# Designing an antibody Fv against ApaG

The target is the protein ApaG: MNSTTTQGVTVSVSTSYLSEYSSPNQEHFVFAYRIDIRNHSEYTVKLLRRHWHIYDANGVVREVEGEGVVGQQPTLEPGDAHQYVSGCNLKTGIGKMRGTYLMERVADGRTFEVEIPEFTLVVPFRLN

The starting Fv, numbered sequentially along each chain: VH: DVQLQESGPSLVKPSQTLSLTCSVTGDSVTNYLWSWIRKFPGNRLEYMGYVYKRGKGKYNPSLKSRISITRDTSKNQYYLDLNSVTTEDTATYYCANRSGVYWGQGTLVTVSA VL: DIVLTQSPATLSVTPGNSVSLSCRASQSVFKELHWYQQKSHESPRLLIKFANQLVSGIPSRFSGSGSGTDFTLSINSVETEDFGMYFCQQGHSFPYTFGGGTKLEIK

Here is the predicted structure of the unmutated complex.
Amino acid sequence: MNSTTTQGVTVSVSTSYLSEYSSPNQEHFVFAYRIDIRNHSEYTVKLLRRHWHIYDANGVVREVEGEGVVGQQPTLEPGDAHQYVSGCNLKTGIGKMRGTYLMERVADGRTFEVEIPEFTLVVPFRLN
Amino acid sequence: DVQLQESGPSLVKPSQTLSLTCSVTGDSVTNYLWSWIRKFPGNRLEYMGYVYKRGKGKYNPSLKSRISITRDTSKNQYYLDLNSVTTEDTATYYCANRSGVYWGQGTLVTVSA
Amino acid sequence: DIVLTQSPATLSVTPGNSVSLSCRASQSVFKELHWYQQKSHESPRLLIKFANQLVSGIPSRFSGSGSGTDFTLSINSVETEDFGMYFCQQGHSFPYTFGGGTKLEIK
Repeated sequence: MNSTTTQGVTVSVSTSYLSEYSSPNQEHFVFAYRIDIRNHSEYTVKLLRRHWHIYDANGVVREVEGEGVVGQQPTLEPGDAHQYVSGCNLKTGIGKMRGTYLMERVADGRTFEVEIPEFTLVVPFRLN
Repeated sequence: DVQLQESGPSLVKPSQTLSLTCSVTGDSVTNYLWSWIRKFPGNRLEYMGYVYKRGKGKYNPSLKSRISITRDTSKNQYYLDLNSVTTEDTATYYCANRSGVYWGQGTLVTVSA
Repeated sequence: DIVLTQSPATLSVTPGNSVSLSCRASQSVFKELHWYQQKSHESPRLLIKFANQLVSGIPSRFSGSGSGTDFTLSINSVETEDFGMYFCQQGHSFPYTFGGGTKLEIK
């Protein structure tokens, strides 16, 4: 579990390999990642957008950018948390992800980026 | 503190492109998401879209093929381009931040042959 | 698109009396319903955000309530400067949409 705090907002990530959804001989490796976003700041914030960089060990880098997370744009009052699960496909059994969330302060509309801690995606049979 | 001011033509001919500028003072354009909203005759308001970074944002599906919203960090401005206008695009155009805390004064644009 | 229906379309009131304006959404917007005032020849002014949060600088005679699909803007003891148009706007699902407005006018 990796964790990073930006301006009082803590993002924690854990991962798992989904062997039943993967086909290694067809270069299809599926991972789930679980995100916890917790607002320890004094401000109410709304998660507006996400921005991911996905690195595959074959050297390919993909970017995913869009509104919300899993169809939601949660509003977090001080002390609130939001949790979600999503998936990522790689062509190899090794890679990593990093990114940001764009947050907006409800009171004045000012935005800031919250860091998502970099995390690795490794199939269990390739650890090392 | 944050102030917005629209500028651009007040009269545009059908089939032309409507181009408006919003000048932002009091804070950096990079610190907010920026929108264009228009008010038709008869008091109907339409949220046209917003922009974040270049190429990022959302456009109202009713306008998706005709609308572009862009920003220029060096000039602290953002822009509306609306292509292929018709008389139905006659409206007062407002710049605003996404959450509606700050608004410009509005500029009436008439589309007429 | 989420349709917001405001009622009544016009509300005539004597200053000093209190009024309530209704906004109904075609589907839940949770608490992401905002209220604006627009006087003649002015830009919209945000009054209430997130259903019930009074914006800084707005008089306390304004208040909001509701969640889900039914929302109310209340003005306690209407003053002459309150006459004009009132719009609700949902911020839950893009494209964001506005109600058709309620005109508050002097009786």

All structures and binding effects described here are model predictions, not experimental measurements.

## 1. Heavy-chain Asn31Arg + Tyr32Leu

In CDR-H1, Asn31 rests against target Arg110 and hydrogen-bonds through its backbone to Thr111, while Tyr32 lies over target Gly109 and Arg110. The variant is a much poorer predicted binder than the starting design, which remains the running best. No reliable pose emerges. Placing arginine beside Arg110 and removing the aromatic ring could each be responsible.

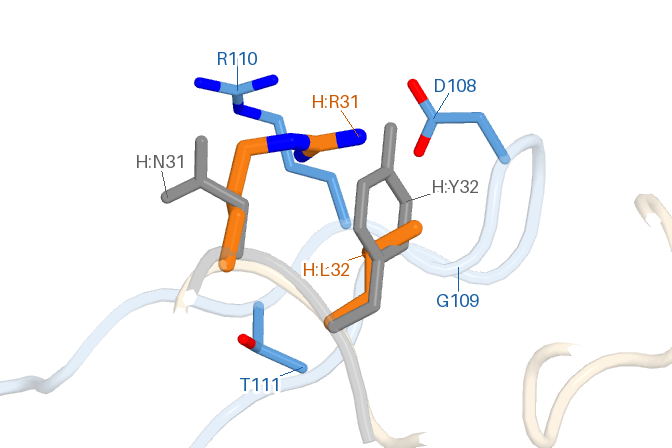
Heavy-chain Asn31Arg + Tyr32Leu laid onto the earlier pose near target Gly109, Arg110 and Thr111, with old side chains gray, new ones orange and target residues blue. The close-ups each come from a single predicted structure, whose polar contacts are dashed; a bond that most other predictions lack is treated as absent in the text.

## 2. Heavy-chain Tyr32Asn

Here only Tyr32, which covers target Gly109 and Arg110, is replaced. The result is a far poorer predicted binder, and the model cannot place it with confidence. Small, polar asparagine probably cannot replace a broad ring lying against glycine and an arginine side chain.

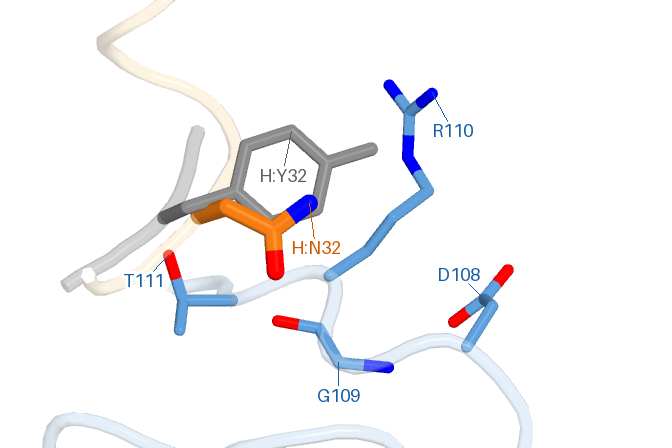
Heavy-chain Tyr32Asn with target Asp108, Gly109, Arg110 and Thr111.

## 3. Heavy-chain Asn31Ser + Tyr50Leu

Asn31 contacts target Arg110 and Thr111, and Tyr50 in CDR-H2 hydrogen-bonds to target Glu67. Together the mutations give a poorer predicted binder. Ser31 keeps the backbone bonds and hydrogen-bonds to Arg110, but Leu50 makes no lasting contact. Heavy-chain Tyr52 shifts from target Leu102 and Glu113 to Glu67, among other changes nearby. Losing the Tyr50 hydroxyl may unsettle CDR-H2, though neither mutation is isolated.

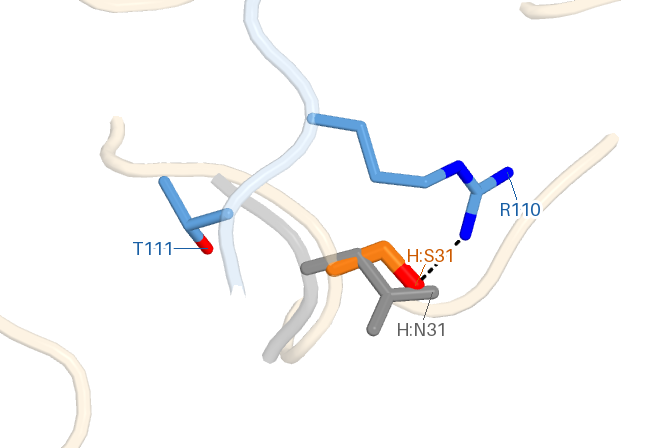
Heavy-chain Asn31Ser with target Arg110 and Thr111.

## 4. Heavy-chain Asn31Tyr + Tyr52Pro

Asn31 sits by target Arg110 and Thr111, while Tyr52 in CDR-H2 lies against target Arg49 and Leu102 and hydrogen-bonds to Glu113. This variant is a poorer predicted binder than the running best. Tyr31 preserves the old contacts, whereas Pro52 keeps only Arg49, and heavy-chain Arg54 now reaches target His51 and Glu113. The lost ring and hydroxyl at 52 are a plausible cost, but Tyr31 may contribute.

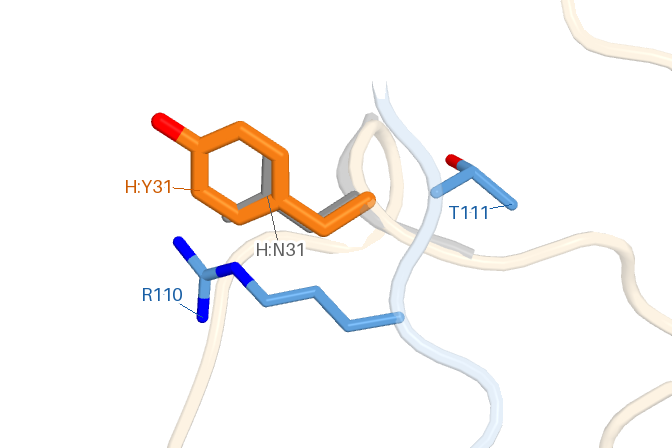
Heavy-chain Asn31Tyr with target Arg110 and Thr111.

## 5. Light-chain His92Lys

His92 in CDR-L3 only grazes target Gln73. With lysine, the Fv is a better predicted binder and becomes the running best. Lys92 is just as marginal to Gln73, so direct contacts do not explain the gain.

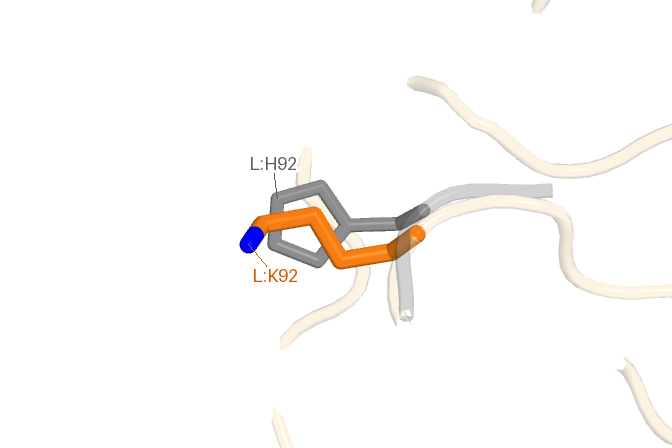
Light-chain His92Lys, with no target residue close enough to be drawn.

## 6. Heavy-chain Tyr52Arg + light-chain Tyr96Phe

Tyr52 contacts target Arg49, Leu102 and Glu113, while Tyr96 in CDR-L3 brushes target Glu67. The pair makes a much poorer predicted binder, with no dependable pose. Arginine at 52 would replace an aromatic contact with a positive charge beside Arg49, a likely problem, although removing the Tyr96 hydroxyl may also matter.

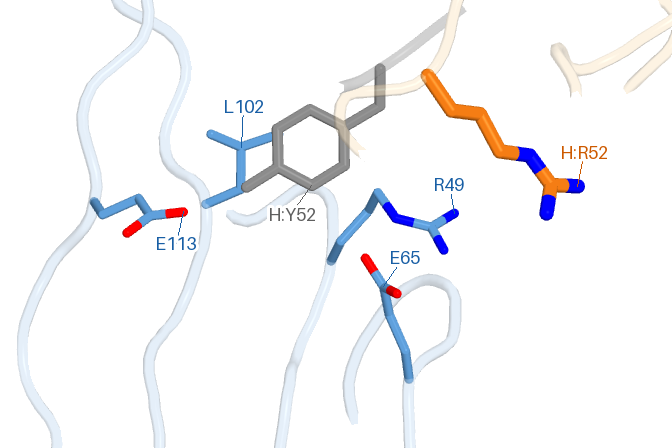
Heavy-chain Tyr52Arg with target Arg49, Glu65, Leu102 and Glu113.

## 7. Heavy-chain Val101Asp

Val101 in CDR-H3 sits against Asp108 in a target loop. The variant is a better predicted binder, so Asp101 joins light-chain Lys92 in the running best. The new side chain still rests on Asp108. Bringing two acids together would ordinarily seem unfavorable, and the contacts offer no explanation.

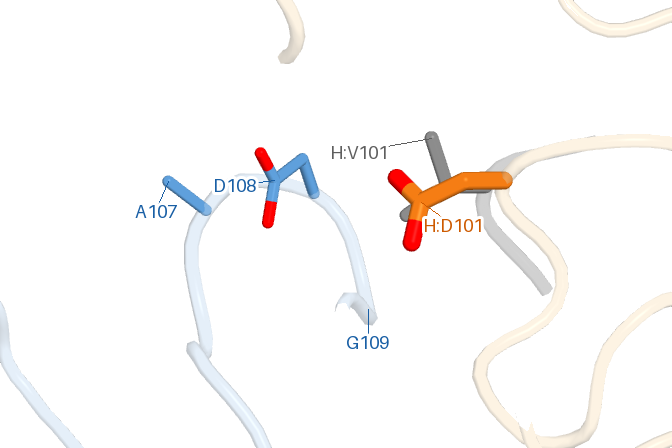
Heavy-chain Val101Asp with target Ala107, Asp108 and Gly109.

## 8. Heavy-chain Lys53Ser

Lys53 in CDR-H2 forms a salt bridge with target Glu113. Serine here yields a far poorer predicted binder. It scarcely reaches Glu113, and heavy-chain Tyr52 also loses Leu102 and Glu113, despite new contacts forming elsewhere. The long, positive lysine probably both pairs with the acid and helps hold the loop in place.

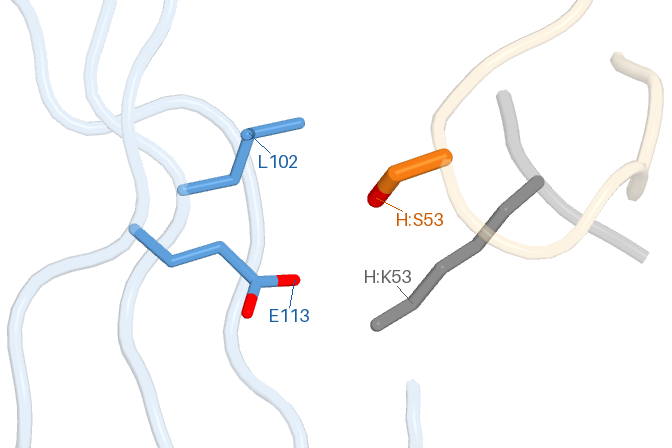
Heavy-chain Lys53Ser with target Leu102 and Glu113.

## 9. Heavy-chain Lys58Arg

Lys58 in CDR-H2 lies against target Glu67, though its starting salt bridge is absent in the running best. The arginine variant is a poorer predicted binder. This happens even though Arg58 forms a salt bridge with Glu67 and heavy-chain Lys56 gains one with target Glu65. One possible reason is that the bulkier positive group sits poorly near target Arg49.

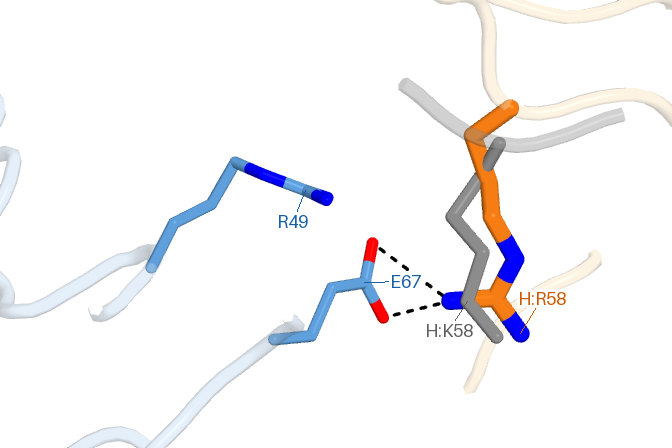
Heavy-chain Lys58Arg with target Arg49 and Glu67.

## 10. Heavy-chain Tyr32Gly + Arg98His

Tyr32 covers target Gly109 and Arg110. Arg98 in CDR-H3 lies on target Leu48 and forms a salt bridge with Glu104, close to the like charge of Lys46. The variant is a much poorer predicted binder whose pose is uncertain. Glycine removes a ring that already appears important, and short, mostly neutral histidine is unlikely to sustain the salt bridge. Their separate costs are unknown.

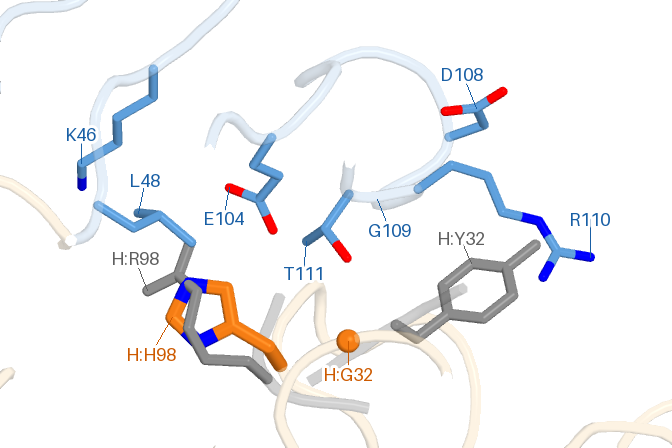
Heavy-chain Tyr32Gly + Arg98His with target residues including Leu48, Glu104, Gly109 and Arg110.

## 11. Light-chain Gln53Ala

Gln53 in CDR-L2 makes only glancing contact with target Val106. The variant is a comparable predicted binder, and the running best keeps glutamine. Ala53 has no persistent target contact, suggesting that the original touch contributes little.

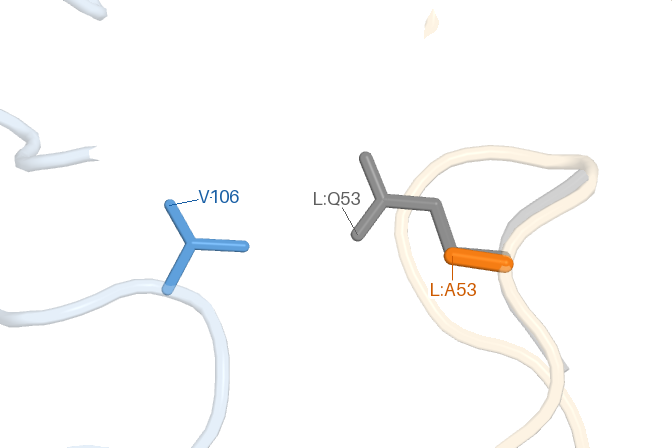
Light-chain Gln53Ala with target Val106.

## 12. Heavy-chain Lys58Glu + light-chain Phe50Asn

Lys58 rests on target Glu67, and Phe50 in CDR-L2 rests on target Val106. This combination is a better predicted binder, and both mutations enter the running best. Glu58 forms a salt bridge with target Arg49 while remaining against the like-charged Glu67, and Asn50 only skims Val106. Pairing with Arg49 may outweigh the repulsion, which would fit the arginine result at 58, but the credit cannot be assigned to either mutation alone.

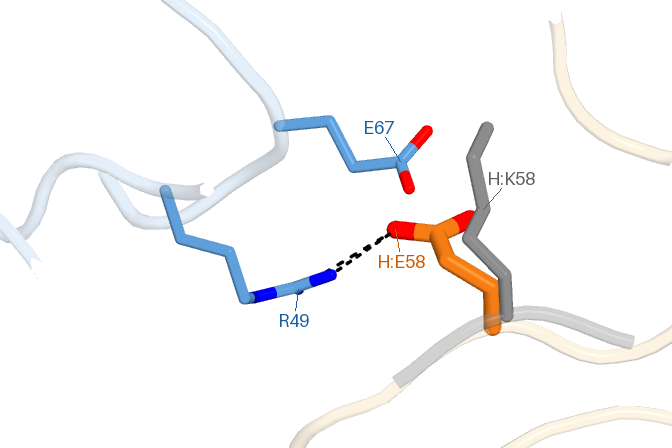
Heavy-chain Lys58Glu with target Arg49 and Glu67.

## 13. Heavy-chain Lys56Asn + Arg98Glu

Lys56 in CDR-H2 lies against target Glu65, while Arg98 contacts target Leu48 and pairs with Glu104 near Lys46. Changing both produces a far poorer predicted binder that cannot be positioned reliably. Glu98 might suit Lys46, but it would face Glu104 with the same charge. Asn56 also removes a positive charge beside Glu65, so both mutations could be costly.

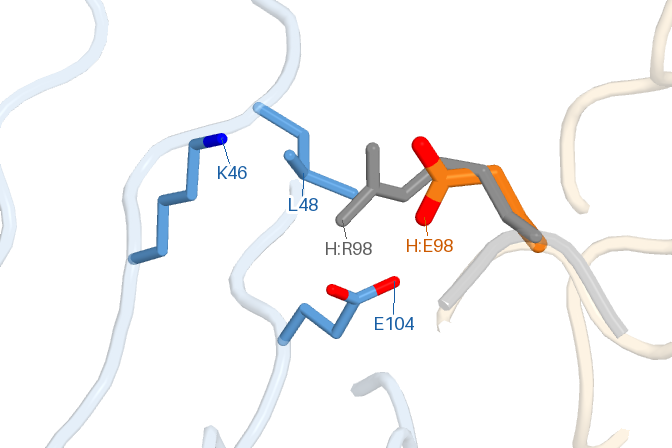
Heavy-chain Arg98Glu laid onto the earlier pose near target Lys46, Leu48 and Glu104.

## 14. Heavy-chain Tyr52Arg + Ser99Thr

Tyr52 spans target Arg49, Leu102 and Glu113, and Ser99 in CDR-H3 lightly touches target Glu104 and Gly109. The outcome is a much poorer predicted binder. Thr99 fits more closely against both its neighbors. Arg52 forms a salt bridge with Glu65, but presses against the like-charged Arg49 and gives up Leu102 and Glu113. Heavy-chain Tyr50 also loses its hydrogen bonds to Arg49 and Glu67. Both Tyr52Arg variants fare badly with different partners, which implicates the arginine without isolating it.

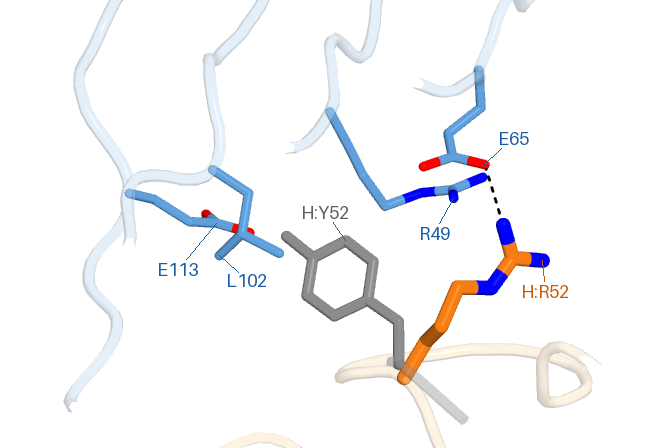
Heavy-chain Tyr52Arg with target Arg49, Glu65, Leu102 and Glu113.

## 15. Heavy-chain Glu58Gly + light-chain Gln53Glu

Glu58 pairs with target Arg49 beside Glu67, while Gln53 brushes target Val106. Relative to the running best, this is a far poorer predicted binder. Gly58 no longer holds any target contact, and Glu53 remains peripheral. Since alanine at light-chain 53 makes little difference, the lost Glu58 side chain is the likelier cause, though the added charge at 53 is untested alone.

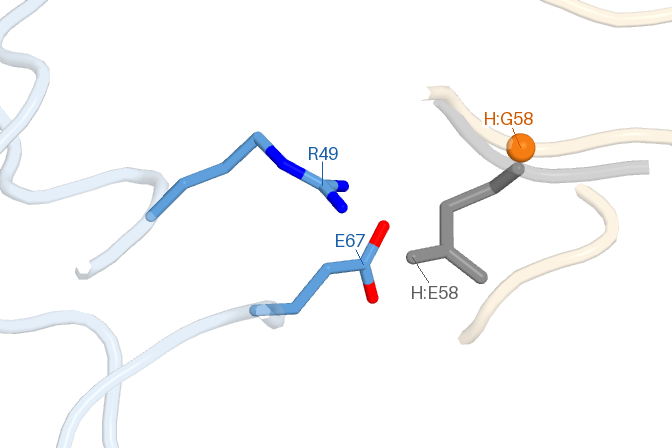
Heavy-chain Glu58Gly with target Arg49 and Glu67.

## 16. Heavy-chain Asn31Gln

Asn31 rests against target Arg110 and bonds through its backbone to Thr111. Lengthening it by one methylene gives a poorer predicted binder, so asparagine stays. Gln31 keeps these contacts and adds a hydrogen bond to Arg110, leaving the decline unexplained by contacts alone.

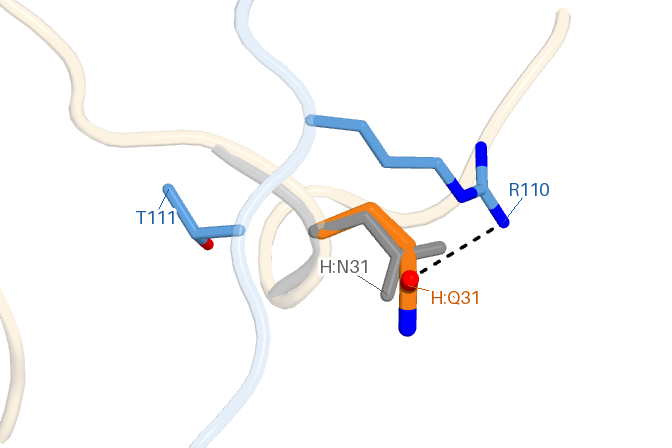
Heavy-chain Asn31Gln with target Arg110 and Thr111.

## The final design and what ApaG favors

The best design overall comes from variant 12 and carries heavy-chain Lys58Glu + Val101Asp and light-chain Phe50Asn + His92Lys. It is a much better predicted binder than the start, with a confidently modelled interface.

Its sequence is: VH: DVQLQESGPSLVKPSQTLSLTCSVTGDSVTNYLWSWIRKFPGNRLEYMGYVYKRGKGEYNPSLKSRISITRDTSKNQYYLDLNSVTTEDTATYYCANRSGDYWGQGTLVTVSA VL: DIVLTQSPATLSVTPGNSVSLSCRASQSVFKELHWYQQKSHESPRLLIKNANQLVSGIPSRFSGSGSGTDFTLSINSVETEDFGMYFCQQGKSFPYTFGGGTKLEIK

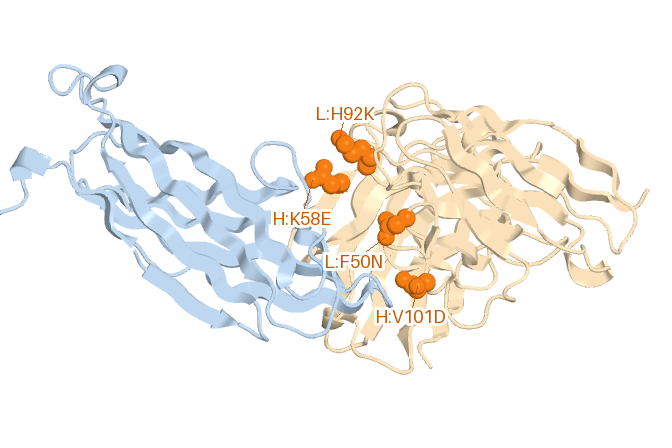
The final complex, with the target pale blue, the binder pale orange and side chains that differ from the start as orange spheres.

The predictions favor an interface carried mainly by the heavy chain. The clearest preferences, supported by single mutations, are an aromatic ring at 32 over target Gly109 and Arg110, a long positive side chain at 53 for target Glu113, and asparagine at 31, whose backbone bonds to target Thr111.

Paired mutations suggest keeping heavy-chain Tyr52 across target Arg49, Leu102 and Glu113, Tyr50 for hydrogen bonds to Arg49 and Glu67, Arg98 for Glu104, and an acid at 58 for Arg49. Heavy-chain Asp101 and light-chain Lys92 are favored for reasons the contacts do not reveal, while light-chain 53 tolerates alanine.

Other modelled contacts persist but are never varied: heavy-chain Asp27 pairs with target Arg110, light-chain Glu32 pairs with target Lys46, and light-chain Lys49 bonds to the backbone of target Val106 and Ala107.

The predictions argue against smaller side chains at heavy-chain 32 or 53, and against arginine at 52 or 58 near target Arg49. Because acids and bases lie side by side on this surface, an extra salt bridge or hydrogen bond is not enough to promise a better predicted binder.